Student: This pseudouridine synthase site mixes many arginines and lysines with scattered acids and nonpolar patches. How does a two-helix binder suit such a surface?

The target is: MNSNKNSSRRRLEGKNSKPLSRKPSNKRTSKKDSSKSSQSSQTNSSTGIRLNKYIANSGVCSRREADTYIEHGSVKVNGKLVTEMGYKVQPDDVVQFDGTSITPEQKRYILLNKPKNYITTMDDDRGRKTVMDLVSNASKERIYPVGRLDRNTTGLLLFTNDGDLAKKLTHPKHNVRKLYHASLDRKLDLKDLEKLRGEVIIEGRKVFIDAVSYVDGQPKTEIGIEIHSGRNRIVRKIFEHVGYKVNKLDRVIFAELTKKNLPRGRWRALTNQEVSNLQMMK

The starting binder is: DREILEAIDSMMERMAEIYEFMLEEARAAGNKGNREKEKALERIIGILQDMMDTLEEMMERADQ

In silico complex, binder last:
Amino acid sequence: MNSNKNSSRRRLEGKNSKPLSRKPSNKRTSKKDSSKSSQSSQTNSSTGIRLNKYIANSGVCSRREADTYIEHGSVKVNGKLVTEMGYKVQPDDVVQFDGTSITPEQKRYILLNKPKNYITTMDDDRGRKTVMDLVSNASKERIYPVGRLDRNTTGLLLFTNDGDLAKKLTHPKHNVRKLYHASLDRKLDLKDLEKLRGEVIIEGRKVFIDAVSYVDGQPKTEIGIEIHSGRNRIVRKIFEHVGYKVNKLDRVIFAELTKKNLPRGRWRALTNQEVSNLQMMK
Amino acid sequence: DREILEAIDSMMERMAEIYEFMLEEARAAGNKGNREKEKALERIIGILQDMMDTLEEMMERADQ
């Protein structure tokens, strides 16, 4: 984990003040309908993938490096040298890099039920165990976690090589649903639960809690809390604000993904439907 | 102020694009076996995530 994060994770203070309502109120401006109704045909002027991105998606180099290779004449499309930066690769195009045909890598979507004591990083200078050790055999393509979970937090963590999806799920405007199960050091008094349902201010910032409740059929130490904030340790800070220590914290829902059929420490690929749903999410 | 919210929103969009770009750079480095570059880019990615979180907080403060 990078200890140089000097800002508290973003707080939900002042955000359109309505729990989750900012996303529902924004839905009528979304273009979500267009993907189902309008993408049945392609136009010549705006279709295709920029050549540099196509090359980068094949895994041979980065987009920046691809620009250099294109300018220097290392790239052919359909047997013809292409040096223009704005070329858009069409579905039937054959792209060659140094004489070898290339295609985009297969997209992978891997869901891990992260166990305790693993850090969310590619590698750790201090030799600590990382989540990458747990998904090392999930694909031949390099995949990266979407977001992070603290070392002591367990639960759902998504990995992908789909940069567009990673960007979407990381951007706060998409209001990705996160549900946690917190196990507290003692029973949560009803009055403190009600405080969490009201206005909560932590470190001078308003914090939006989308929902909080006791977990049905369990002791009142077991709390379900839904948020969309990505701030580091925000759930722990929320409970500390009302005087409780979080002994265990488990992310049980991420977007629409659940722990169904996914034991602690194990991973699975997303289904095609799950991928489609994430791609169509607003 | 509406202009401030629009400026922060624009910065957020730009940072999300840079985040995608940095993921791509990290993958390219890893594919070439350059583990040190890949690790450095992962640290930069973490910083970008923190900055996007901070900008979201600033948007909420400016929302009047």
């Amino acid at each position: 984990m990078n200890s140089n994060k000097n800002s508290s994770r973003r707080r939900l203070e002042g955000k359109n003040s309505k729990p989750l309502s900012r996303k529902p109120s924004n839905k009528r401006t979304s273009k979500k309908d267009s993907s189902k109704s309008s993408q049945s045909s392609q136009t010549n002027s705006s279709t295709g993938i920029r050549l540099n991105k196509y090359i980068a998606n094949s895994g041979v180099c980065s987009r920046r490096e691809a620009d250099t290779y294109i300018e220097h004449g290392s790239v052919k499309v359909n047997g013809k040298l292409v040096t223009e930066m704005g070329y858009k690769v069409q579905p039937d195009d054959v792209v060659q890099f140094d004489g070898t045909s290339i295609t985009p890598e297969q997209k992978r979507y891997i869901l891990l039920n992260k166990p305790k004591n693993y850090i969310t990083t590619m590698d750790d200078d201090r030799g600590r165990k990382t989540v990458m050790d747990l998904v090392s055999n999930a694909s031949k393509e390099r995949i990266y976690p979407v977001g992070r979970l603290d070392r002591n937090t367990t639960g759902l963590l998504l990995f992908t090589n789909d940069g567009d999806l990673a960007k979407k799920l990381t951007h706060p405007k998409h209001n990705v649903r996160k549900l946690y199960h917190a196990s507290l050091d003692r029973k949560l008094d009803l009055k403190d639960l009600e405080k969490l349902r009201g206005e909560v201010i932590i470190e001078g910032r308003k914090v939006f809690i989308d929902a909080v409740s006791y977990v049905d059929g369990q002791p009142k130490t077991e709390i379900g809390i839904e948020i969309h904030s990505g701030r580091n340790r925000i759930v722990r800070k929320i409970f500390e604000h009302v005087g409780y220590k979080v002994n265990k914290l488990d992310r049980v829902i991420f977007a629409e993904l659940t722990k169904k059929n996914l034991p602690r420490g194990r991973w699975r690929a997303l289904t095609n439907q799950e991928v489609s749903n994430l791609q169509m999410m607003k | 102020d509406r202009e401030i919210l629009e400026a922060i929103d624009s910065m957020m969009e730009r940072m999300a694009e840079i985040y995608e770009f940095m993921l791509e750079e990290a993958r390219a480095a890893g594919n070439k076996g350059n583990r040190e570059k890949e690790k450095a880019l992962e640290r930069i990615i973490g910083i970008l995530q923190d900055m996007m979180d901070t900008l979201e907080e600033m948007m909420e403060r400016a929302d009047q």

Tutor: Each trial mutates the best design so far, the reference. All structures and outcomes here are computed, not measured.

Student: Binder E13, in helix 1, hydrogen-bonds to target H171 and pairs with K173. Tell me what E13->L does to affinity.

Tutor: It lowers predicted affinity. Leucine only grazes H171 and the binder shifts, probably because a hydrocarbon can replace neither polar bond.

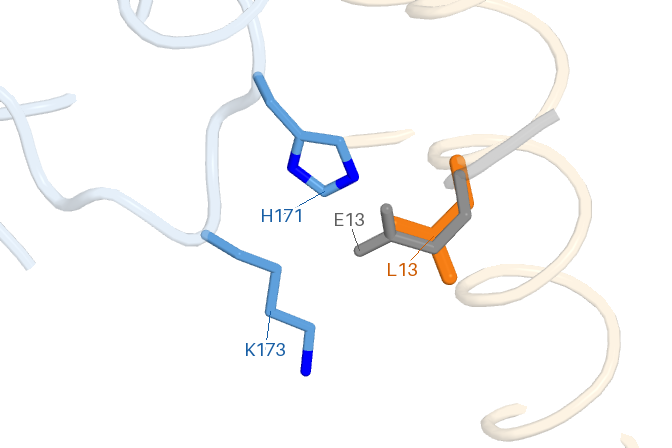
E13->L near target H171 and K173, with the old side chain gray, the new orange and target residues blue. The close-ups each come from a single predicted structure, whose polar contacts are dashed; the text goes by what most predictions agree on, which may be fewer bonds.

Student: Binder E20 meets target G163 and K167, near D164; E42, in helix 2, touches T121 and M122. True or false: E20->Y with E42->D would outperform the reference.

Tutor: False, it is predicted to underperform badly. No reliable binding arrangement emerges, so contacts cannot show which mutation is responsible.

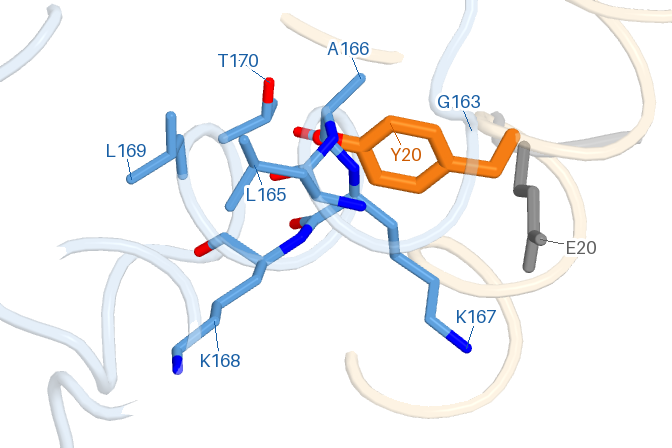
E20->Y laid onto the earlier pose, beside target G163, K167 and T170.

Student: In helix 2, G46 scarcely reaches target R148, and R61 lies against R205. Does G46->W with R61->E sacrifice binding strength?

Tutor: No, predicted strength improves, making this the reference. The pose shifts, tryptophan covers target P145, G147 and R148, and E61 only brushes G204 and R205. Added surface and relief of positive-charge repulsion could both contribute.

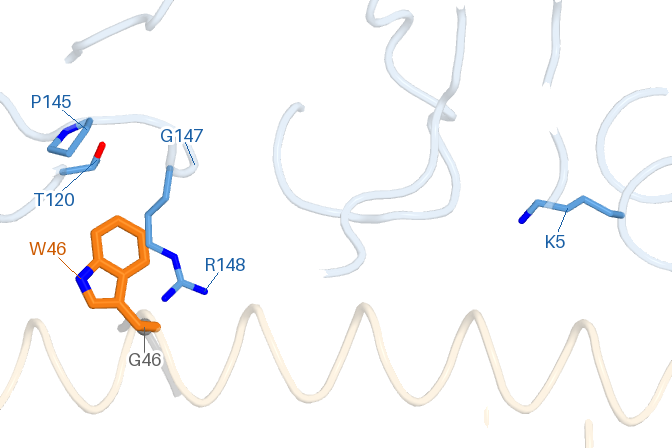
G46->W with target P145, G147 and R148.

Student: Binder E13 still engages target H171 and K173. If we introduce E13->I, should we expect improvement?

Tutor: No, expect a large decline. Isoleucine hardly contacts H171 and, like leucine, offers K173 no charge.

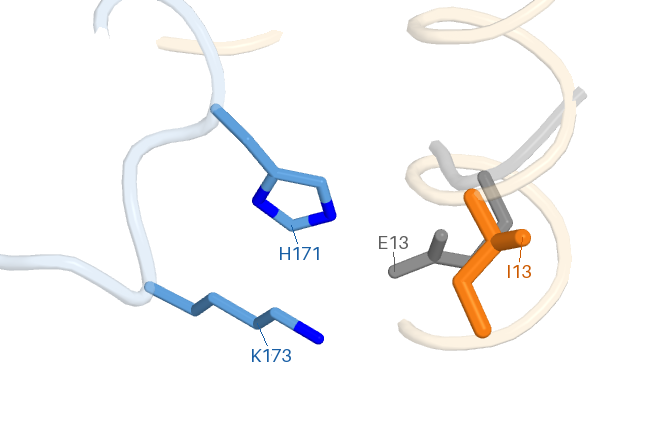
E13->I with target H171 and K173.

Student: A16, in helix 1, rests against target K167 and H171. How would you characterise the impact of A16->P on the bound state?

Tutor: The modelled complex is destabilised. Proline keeps both contacts, but binder E13 and Y19 lose hydrogen bonds to target H171 and T170. Lacking a backbone NH, proline probably disturbs the helix.

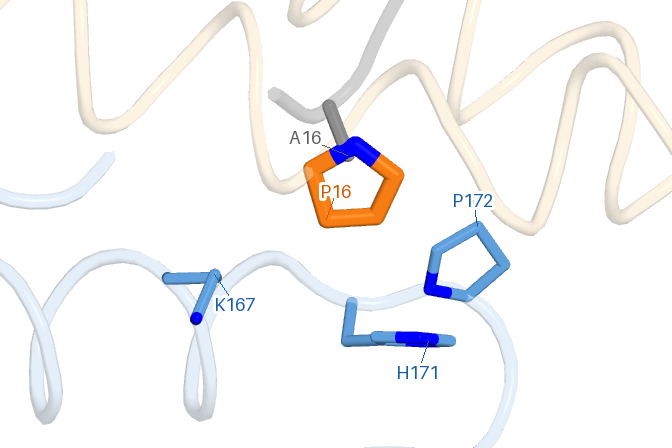
A16->P with target K167, H171 and P172.

Student: Binder E20 now pairs with target K53 and K167 while touching G163 and D164. Does E20->L make a weaker binder?

Tutor: Stronger, in fact, by prediction, and it becomes the reference. Leucine lies against target G163 and K167. Keeping that contact without an acid beside D164 apparently outweighs the lost salt bridges.

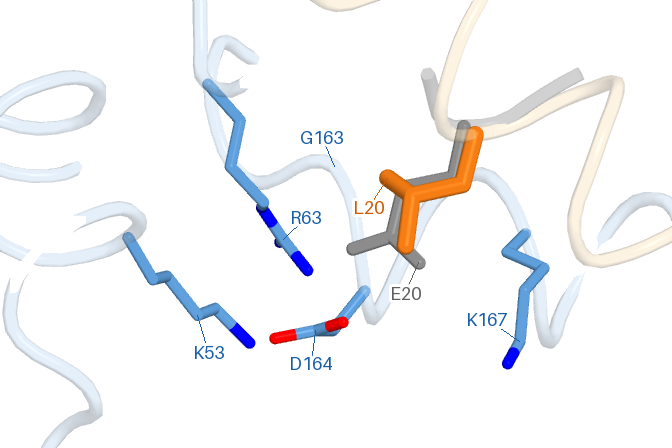
E20->L with target K53, G163, D164 and K167.

Student: Binder E13 holds target H171 and K173, and also touches the target's K32. What does E13->Y do to affinity?

Tutor: Predicted affinity falls sharply. The pose moves and tyrosine makes only a glancing contact with H171, so a ring and hydroxyl seem no substitute for the carboxylate.

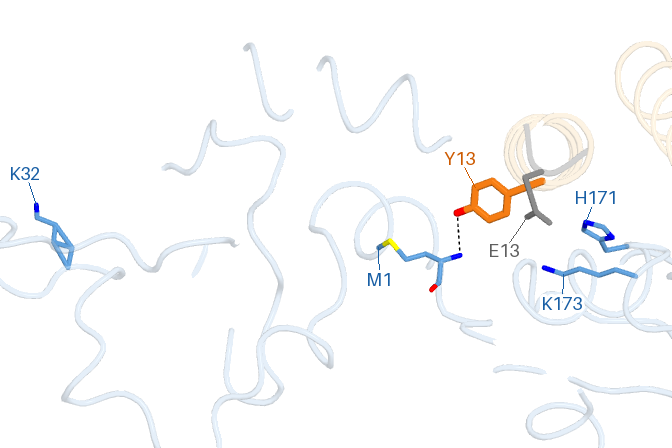
E13->Y with target K32, H171 and K173.

Student: Binder E13 retains those partners, and E24, further along helix 1, pairs with target R63. True or false: E13->Q with E24->Q would beat the reference.

Tutor: False, it is expected to do far worse. Q13 just skims H171, and Q24 has no lasting contact. Glutamine keeps glutamate's shape without its charge, suggesting that charge matters, though either mutation could dominate.

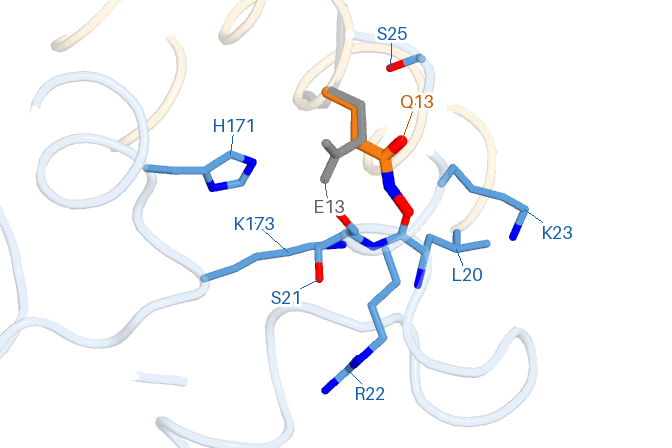
E13->Q with target H171 and K173, the old binder laid onto the new pose.

Student: R14, in helix 1, has no consistent target partner. Does R14->S sacrifice strength?

Tutor: No, predicted strength is preserved, and the reference stays. Serine finds no partner either, which probably explains the tolerance.

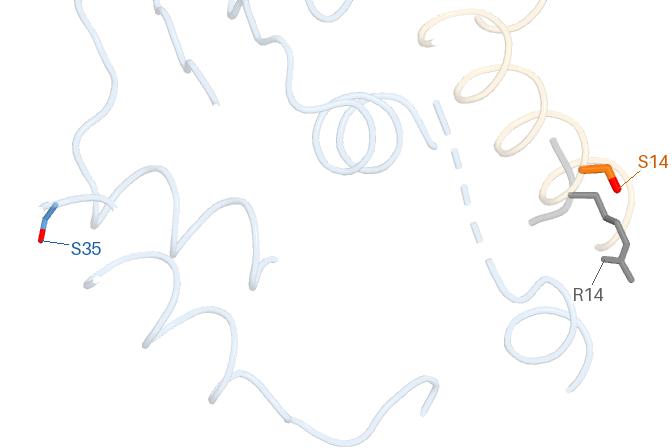
R14->S with target S35.

Student: Binder Y19 touches target A166, K167 and T170, hydrogen-bonding to the last; W46 covers G147 and R148. Should we expect improvement from Y19->F with W46->H?

Tutor: No, expect no meaningful change, so neither is kept. In a shifted pose, phenylalanine retains all three neighbours without the hydrogen bond, and histidine retains R148. Rings may suffice here, though opposing effects could cancel.

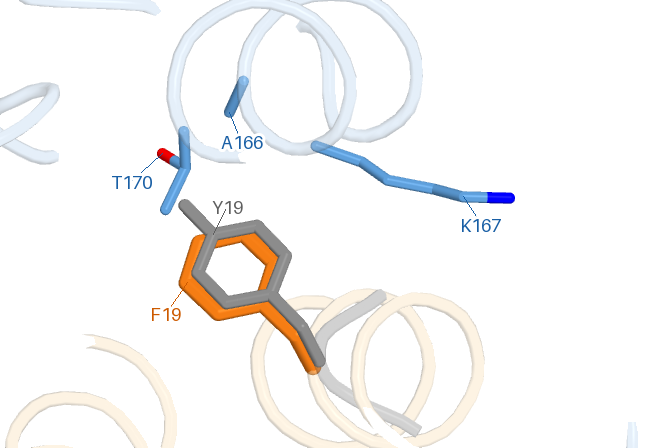
Y19->F with target A166, K167 and T170.

Student: G30, late in helix 1, brushes target R142 and Y144; D63, ending helix 2, has no regular contact. How do G30->Q and D63->W affect the bound state?

Tutor: It is strongly destabilised in the model. Q30 reaches target R142, W63 finds no steady partner, and binder A26 loses Y144 as the pose shifts. Replacing glycine may crowd this spot, but the tryptophan could also be responsible.

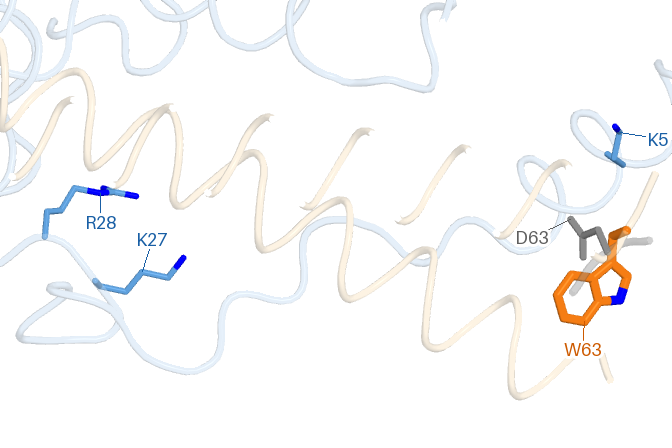
D63->W with target K5, K27 and R28.

Student: In helix 1, F21 touches target R64, while R27 pairs with E105 and contacts Y144. Do F21->H and R27->Y weaken the binder?

Tutor: They are predicted to strengthen it, and both join the reference. The pose adjusts and H21 leaves R64. Y27 nestles among target E105, R142, Y144 and N161, hydrogen-bonding to E105 and the R142 backbone. That fit is the likelier cause, although it isn't isolated.

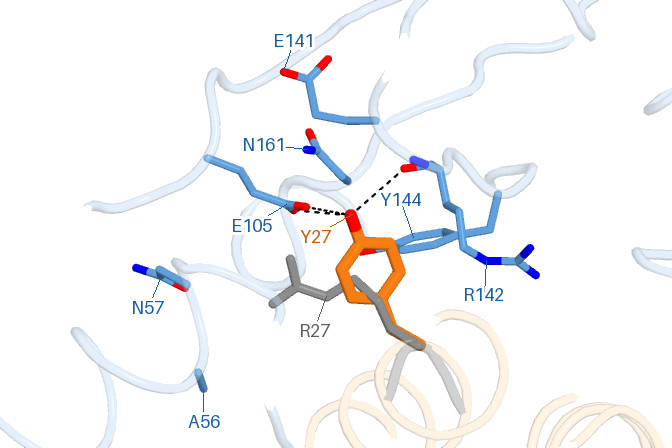
R27->Y with target E105, R142, Y144 and N161.

Student: In helix 2, E38 pairs with target R142, and E57 with R205 and R231 while bonding to S229. Tell me what E38->K with E57->D does to affinity.

Tutor: It greatly lowers predicted affinity. K38 touches target M122 but puts positive charge beside R142. The shorter D57 keeps S229 and R231 yet loses R205. Repulsion and reduced reach may both hurt.

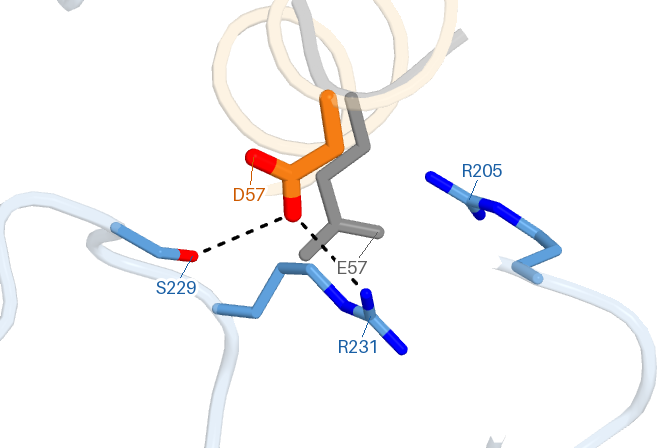
E57->D with target R205, S229 and R231.

Student: Neither I18, in helix 1, nor T54, in helix 2, contacts the target steadily. True or false: I18->E with T54->E would outperform the reference.

Tutor: True by prediction, so both carry forward. E18 forms a salt bridge with target R64, which binder E25 gives up, and E54 bridges R205 and R231. Acids within reach of arginines plausibly explain the gain, though their shares are unknown.

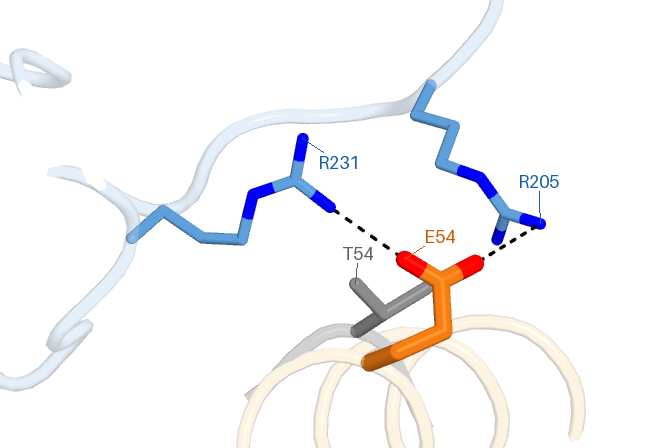
T54->E with target R205 and R231.

Student: Binder M12 lies against target H171 and P172, and D53 against G230 and R231. Does M12->I with D53->N sacrifice strength?

Tutor: No, computed strength holds, and the reference is unchanged. I12 keeps target P172 but trades H171 for R9; N53 keeps both neighbours and hydrogen-bonds to the G230 backbone. These exchanges may roughly balance.

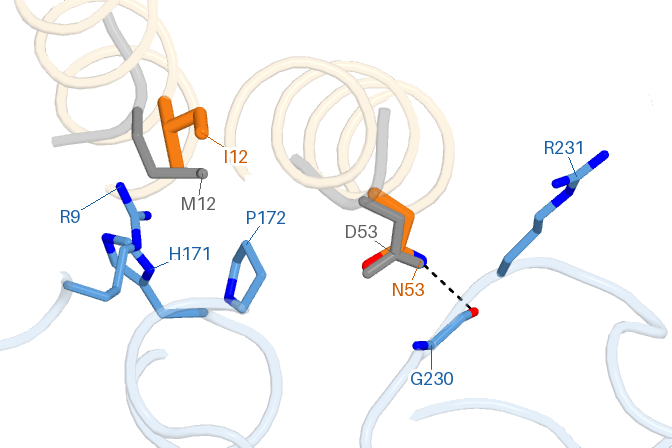
D53->N and M12->I with target R9, H171, P172, G230 and R231.

Student: Which design is best overall?

Tutor: The one carrying G46->W, R61->E, E20->L, F21->H, R27->Y, I18->E and T54->E. It is predicted to bind far better than the start, with a confidently modelled interface.

Its sequence is: DREILEAIDSMMERMAEEYLHMLEEAYAAGNKGNREKEKALERIIWILQDMMDELEEMMEEADQ

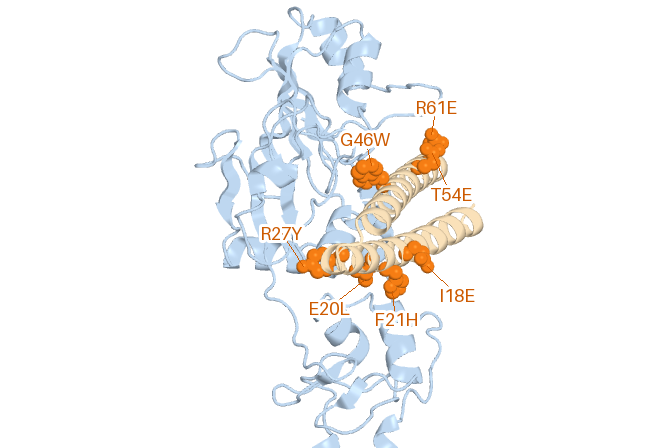
The final complex, target pale blue and binder pale orange, with side chains that differ from the start as orange spheres.

Student: What does this target want from a binder?

Tutor: The predictions most clearly favor glutamate at binder position 13, by target H171 and K173, and leucine at 20, against G163 and K167. Paired mutations give less certain support to tyrosine at 27, between target E105 and Y144, and a ring at 46, over R148. A ring at 19 covers target T170.

They also favor acids facing the target's arginines: binder 18 by R64, 24 by R63, 38 by R142, and 54 and 57 around R231. They disfavor uncharged replacements at 13 and proline at 16 and, more tentatively, positive charges at 38 or 61, beside target arginines.